# Substitutions in a minibinder against 50S ribosomal protein L30

The target was 50S ribosomal protein L30 from a Candidatus Woesearchaeota archaeon.

Target sequence: MALKDIRKAVDENNAIIGAERVVKSLKRGEVKEVYLASNCPAEIANEVKYLAKLSECKVSKLNKTNEELGMFCRKPFFIAVLGIKKEVKTKTKARRK

Starting binder sequence: GPNPSERDLSPDEQRRVARFMARFALLARGVTDPAQMRALVERVVDEVMRLIASGELRIDRNVLYGKDPDEAEEVARFFEEQVEEVLAAAAAS

Computed backbone of the complex, before any changes:
């Protein structure tokens, strides 16, 4: 379930929190998956979706508002965009064959 | 540089952020009674809204939407200070 994956990522310091950080990480190809709060502003959501499409990153919209997501992650602030880091593996270049 | 009117949040939006940050700071300091929580949160929020009105504190769209967690954390640290003052005043009475 999306919330279980988010909890695990936050606990393991594997979450990327905030639209600016997620956008930067998307441009570097470092994001496996992105979650959007239900009330994420359209301008922010559209930029994230565009960049995620370019890097084949999954994007999902949550039923939680930015306030609820902040509380869920136990952060002292709201969260509109949360990313999950890619696992770095030696297979990154396997498809060059 | 921002112009005067372009990024202002409504008072209701500012209160939403303020209540969240006040509650978070109070929970971290061991306040668990719901009635006490509500009363302390409103005291902190009232002071914060005065500081926003005077221009001493700003809560903007980056904070409201959590775009930049560094800015949001700076505002949250300010709330920790306000909560400590309110708790100290409550303990003194």

All structures and binding outcomes here were computed from predicted complexes rather than measured.

## 1. K67→L and P69→A

Predicted binding by the K67→L, P69→A variant surpassed that of its parent, the starting design. In the binder's loop, L67 kept lysine's backbone hydrogen bond to target E20 and its contact with target I44, while adding both a backbone bond and packing at target A19. In helix 4, A69 still touched target I17 and F77 but no longer reached R21.

Nearby, the binder gained a salt bridge from R61 to target E43 and backbone bonds from Y65 to target N66 and from G66 to target A80, although L64 left target F78. Leucine plausibly suited the nonpolar patch, and removing proline may have let the backbone settle. Both substitutions were carried forward in the new parent.

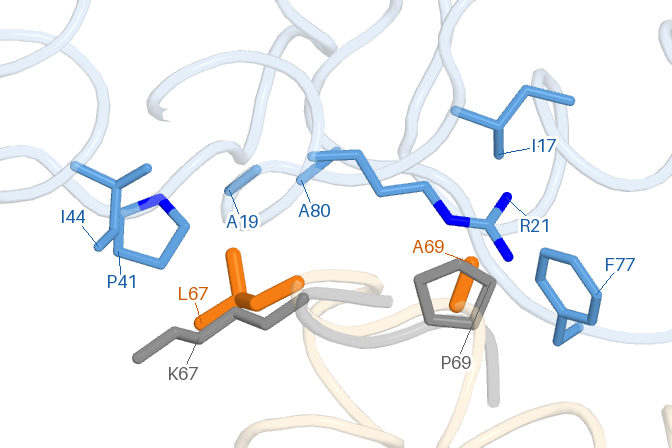
K67→L and P69→A near target I17, A19, I44 and F77, with old side chains gray, new ones orange and target residues blue. Throughout, dashed lines are the polar contacts of just the one model drawn; the discussion ignores those that don't recur across predictions.

## 2. F20→V and A72→Y

With F20→V and A72→Y, predicted affinity fell below the parent's. The binder's F20, in helix 1, had lain against target E67, M71, P76, F77 and F78, whereas valine reached only E67 and F78. In helix 4, Y72 stayed on target F77 and hydrogen-bonded to the backbone of target I17. The binder shifted, and its M21 lost target F77. Removing the broad ring at position 20 was a likely cost, though tyrosine's bulk may also have contributed.

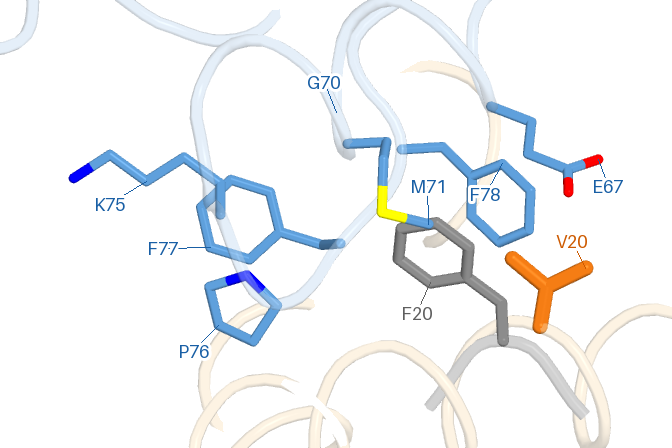
F20→V beside target E67, M71, P76, F77 and F78.

## 3. V17→E and E73→S

Introduced together, V17→E and E73→S were a large setback for predicted binding. In the parent, V17 in helix 1 rested on target F78, while E73 in helix 4 touched target F77 and formed a salt bridge with target R21. The variant could not be placed reliably, so its contacts were unknown. A charge beside an aromatic ring, the loss of the salt bridge, or both may have been responsible.

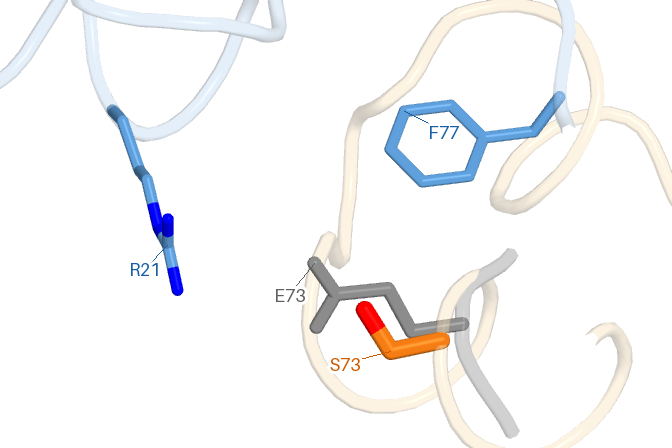
E73→S beside target R21 and F77.

## 4. F20→H and M21→S

Against the parent, the F20→H, M21→S variant lost heavily on predicted affinity. In helix 1, histidine retained much of phenylalanine's footprint and hydrogen-bonded to the target backbone at K75 and F77. Serine exchanged methionine's contact with target F77 for a bond to the backbone of target P76. Further along the binder, residues 65 to 67 lost the backbone bonds gained in the first variant.

Polar groups must shed water to enter an interface, and the new hydrogen bonds probably failed to repay that cost on this largely nonpolar surface.

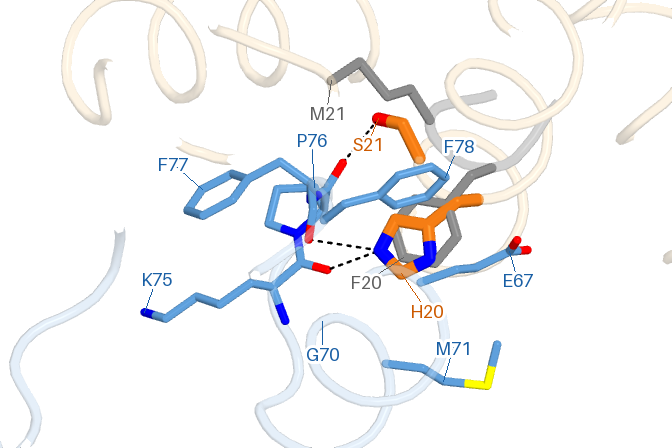
F20→H and M21→S beside target M71, K75, P76, F77 and F78.

## 5. A69→F and E73→V

With the parent as the baseline, A69→F and E73→V lowered predicted affinity. Both lay in helix 4. Phenylalanine kept alanine's contacts with target I17 and F77 and extended to R21, while valine stayed against target F77 but gave up the salt bridge to R21. Surrounding that arginine with nonpolar groups may have been a poor trade, although neither substitution was tried alone.

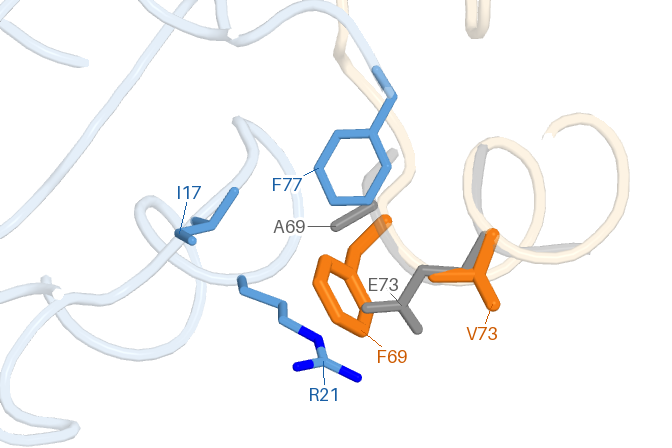
A69→F and E73→V beside target I17, R21 and F77.

## 6. Q14→N and Y65→A

The Q14→N, Y65→A variant was predicted to bind more tightly than the parent. Binder position 14, in helix 1, made no lasting target contact before or after. In helix 3, A65 preserved the backbone hydrogen bond to target N66 but lacked tyrosine's contact with target P41. The salt bridge from binder R61 to target E43 also disappeared.

These losses did not explain the gain, though they suggested that the tyrosine ring was dispensable. Both substitutions were kept, and this variant became the parent.

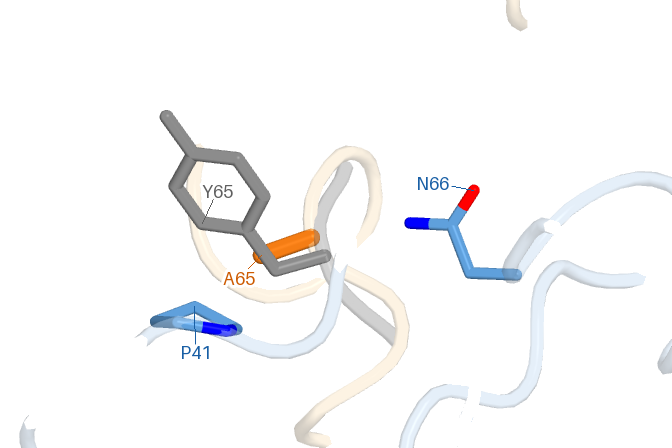
Y65→A beside target P41 and N66.

## 7. S5→W and E81→R

Predicted binding by the S5→W, E81→R variant resembled that of the parent. Binder position 5 lay in a loop and position 81 in helix 4, and neither engaged the target steadily with either side chain. That probably explained why added bulk and a reversed charge mattered so little. The parent was retained.

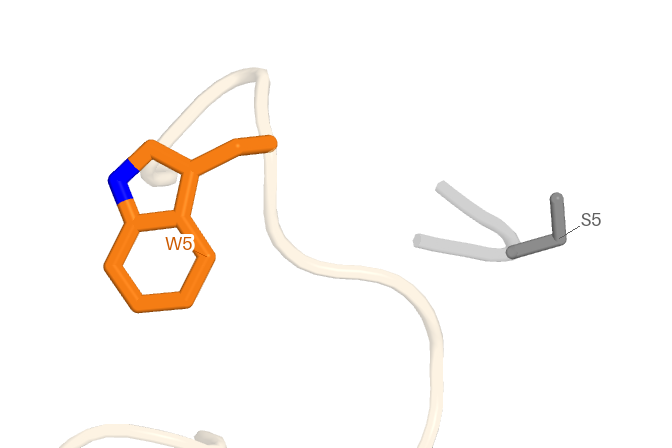
S5→W, with the old binder laid onto the new pose and no target residue close enough to draw.

## 8. L64→R and A72→G

With L64→R and A72→G, modelled affinity stayed about where it was. In helix 3, arginine kept the backbone bond to target N66, made a further hydrogen bond to it and reached target F78. In helix 4, glycine only grazed target F77, where alanine had rested. Binder D68 also ceased to lie near the similarly charged target E20. Gains and losses may have cancelled, or each may have been minor. Neither substitution was kept.

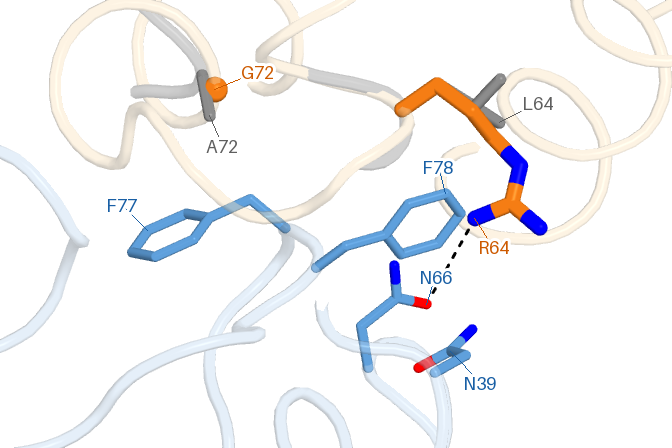
L64→R and A72→G beside target N66, F77 and F78.

## 9. R16→F and F20→M

Introducing R16→F and F20→M set predicted binding far back. In helix 1, F16 touched target F78 in place of arginine's salt bridge to target E67. M20 held on to target E67 and F78 but lost G70, M71, P76 and F77, although binder F24 picked up target M71. A flexible nonpolar chain apparently could not stand in for the flat ring, but the broken salt bridge may have shared the blame.

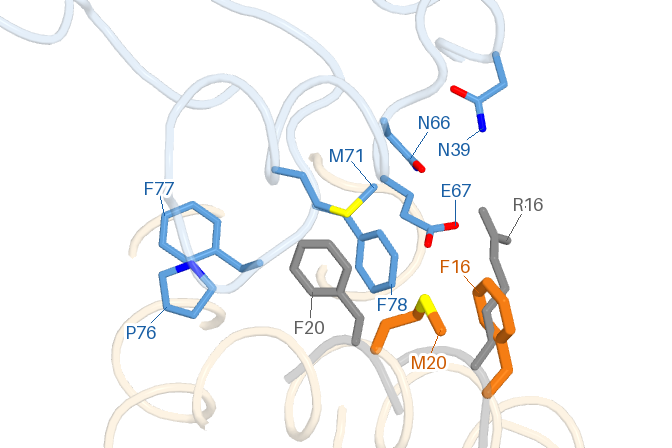
R16→F and F20→M beside target E67, M71, P76, F77 and F78.

## 10. V75→T and A91→G

Against the parent, the V75→T, A91→G variant roughly tied on predicted affinity. Neither of these helix 4 positions had a persistent target contact, before or after. Binder D68 again lost its proximity to target E20 without evident benefit, suggesting that this repulsion was a small burden. The parent stayed unchanged.

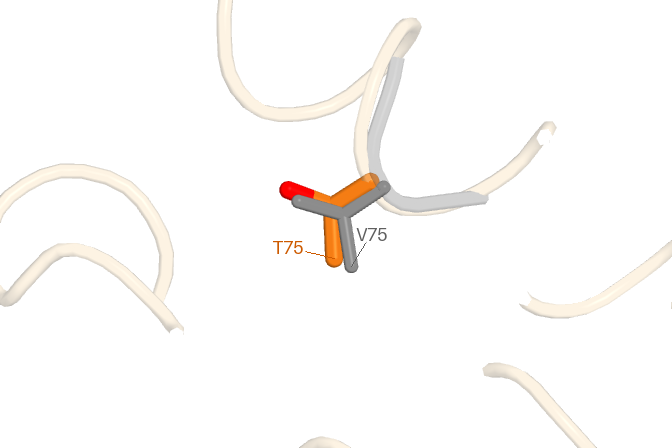
V75→T, with no target residue near enough to draw.

## 11. L64→V and A76→D

Relative to the parent, L64→V and A76→D sharply lowered computed affinity. Valine maintained the helix 3 backbone bond to target N66. In helix 4, aspartate sat against target P76 as alanine had, while binder M21 moved from target F77 to P76. Pressing a carboxylate against a proline ring, which offers it no hydrogen bond, seemed the likelier cause, though valine also fits helices less well than leucine.

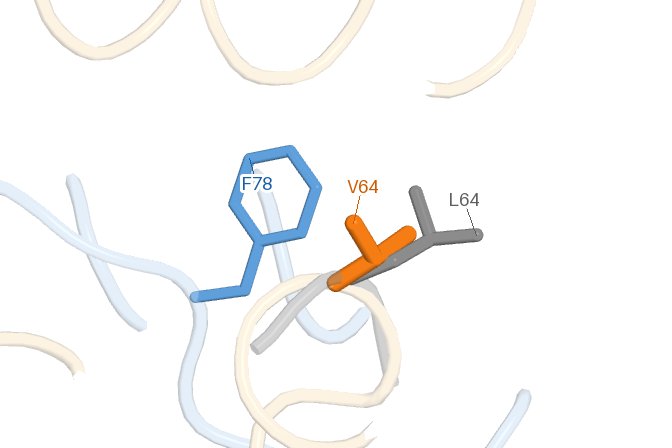
L64→V beside target F78.

## 12. A65→I and A72→I

The A65→I, A72→I variant was expected to bind far more loosely than the parent. Binder A65 had bonded through its backbone to target N66, and A72 had lain against target F77. No dependable arrangement emerged for the new complex. Isoleucine branches close to the backbone and may have crowded either helical site. Size alone was an unlikely explanation, since complexes had been modelled with tyrosine at each position.

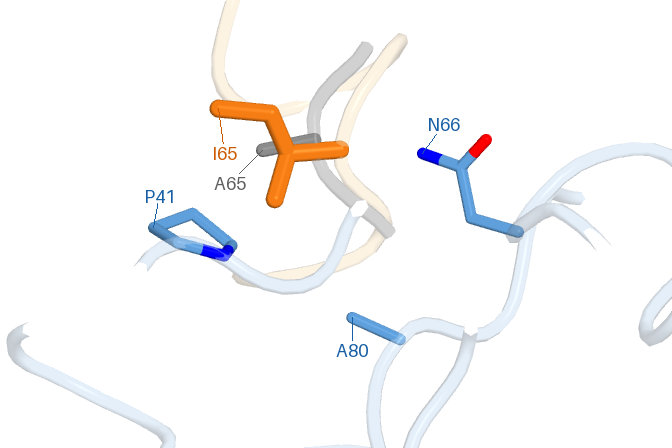
A65→I beside target P41, N66 and A80.

## 13. F24→M and G66→A

Predicted binding by the F24→M, G66→A variant trailed far behind that of the parent. F24, in helix 1, had covered target R74, K75 and P76, and the loop residue G66 had paired with the backbone of target A80. The variant's placement was too uncertain to assign contacts. Glycine permits backbone angles that alanine disfavors, so the loop may have been strained, but losing the aromatic ring was also a plausible cause.

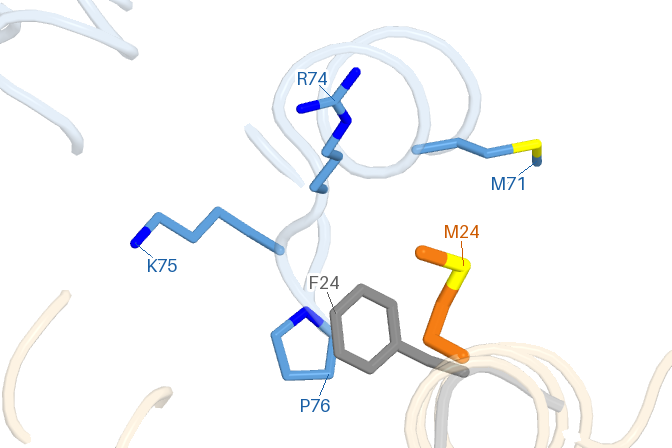
F24→M beside target M71, R74, K75 and P76.

## 14. L67→E and A69→S

With L67→E and A69→S, the binder's predicted affinity dropped. In the loop, glutamate retained the backbone bond to target A19 and contact with I44, but lost leucine's packing against target A19 and P41. In helix 4, serine still met target I17 and F77 and added a hydrogen bond to the I17 backbone. As in variant 4, extra hydrogen bonding apparently did not make up for lost nonpolar contact.

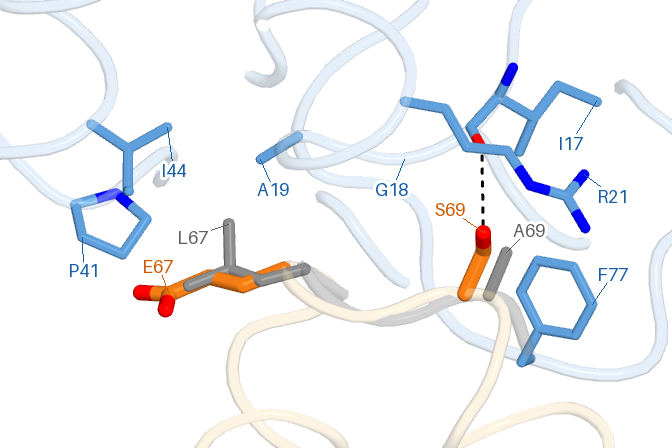
L67→E and A69→S beside target I17, A19, P41, I44 and F77.

## 15. A65→M and L67→F

Placed in the parent, A65→M and L67→F were a step backward for predicted binding. In helix 3, methionine reached target P41 while keeping the backbone bond to N66. In the loop, phenylalanine retained leucine's partners and added contact with target A80 and a backbone bond to target E20, which binder D68 now touched too. The richer contacts did not account for the decline, though crowding or the meeting of like charges might have contributed.

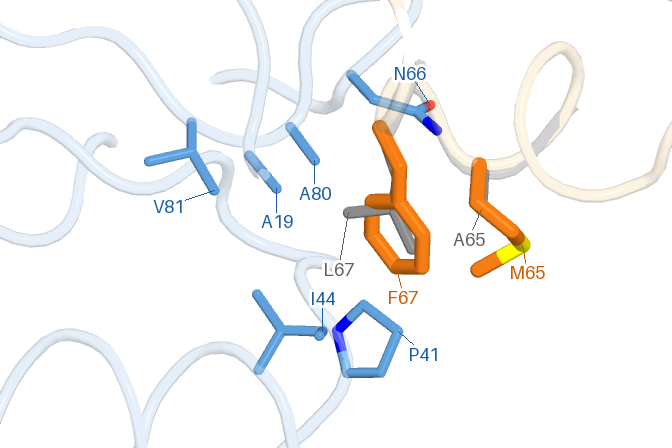
A65→M and L67→F beside target A19, P41, I44, N66 and A80.

## 16. D70→G and A76→G

Against the parent, the D70→G, A76→G variant lost by a wide margin on predicted affinity. Binder D70 had formed a salt bridge with target R21, and A76 had rested on target P76. Neither glycine kept a stable hold on the target. Because glycine also tends to destabilize helices, the penalty may have reflected a looser helix 4 as well as the missing interactions.

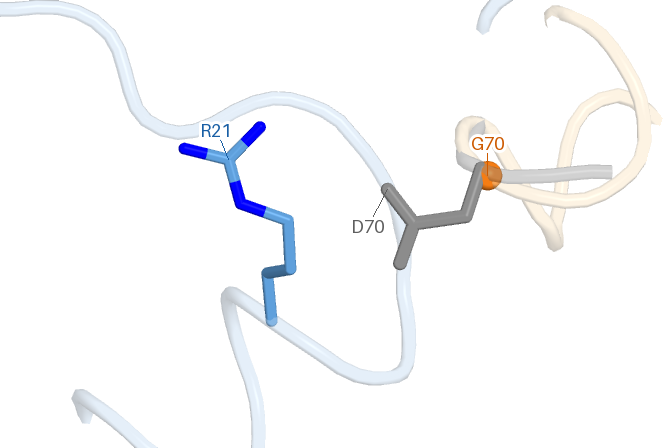
D70→G beside target R21.

## 17. A28→Q and L64→A

Compared with the parent, A28→Q and L64→A kept predicted affinity near baseline. Binder position 28, in helix 1, had no consistent target partner in either form. In helix 3, A64 only brushed target N66 and F78, where leucine had made a backbone bond to N66. Together with variant 8, this suggested that leucine was not essential there. Neither substitution was adopted.

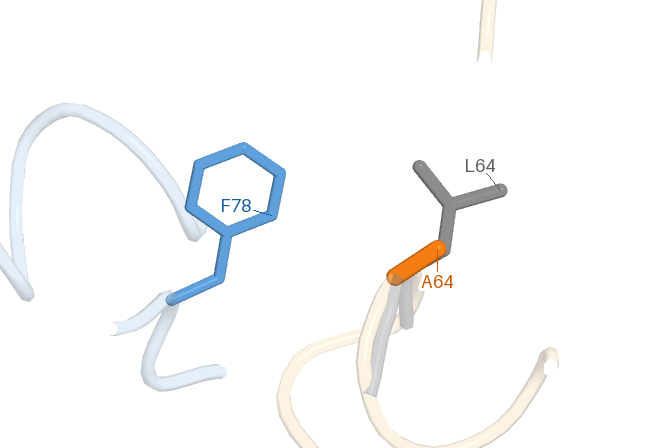
L64→A beside target F78.

## The resulting design and what the target wanted

The best design was variant 6, which carried Q14→N, Y65→A, K67→L and P69→A. It was predicted to bind far better than the starting design, and its interface was modelled with confidence.

Final binder sequence: GPNPSERDLSPDENRRVARFMARFALLARGVTDPAQMRALVERVVDEVMRLIASGELRIDRNVLAGLDADEAEEVARFFEEQVEEVLAAAAAS

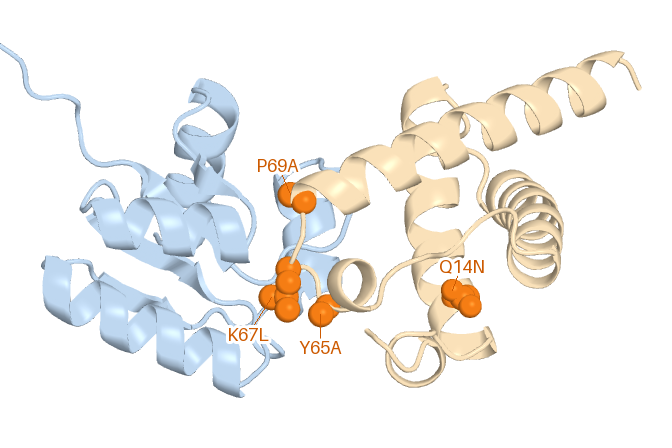
The whole final complex, with the target pale blue, the binder pale orange and side chains that differ from the start as orange spheres.

Because substitutions came in pairs, preferences at single positions remained inferences. The predictions favored nonpolar cover for target P76, F77 and F78, supplied by aromatic F20 and F24 and aliphatic V17 and M21 in the binder's first helix. In helix 4 they favored small residues at 69, 72 and 76, all alanine in the best design, alongside E73 and an acidic D70 facing target R21. Between those regions, they favored A65, G66 and L67, whose backbones bonded to target N66, A80 and A19, with the leucine nestled among target A19, P41 and I44. Binder R16 supplied a positive partner for target E67, while position 64 and sites away from the target were more forgiving.

The predictions argued against replacing the binder's F20 or G66, removing its salt bridges to target R21 and E67, placing charge at 17, 67 or 76, or adding bulk at 65, 69 or 72. Overall, they favored a close nonpolar fit with intact backbone pairing over simply adding contacts.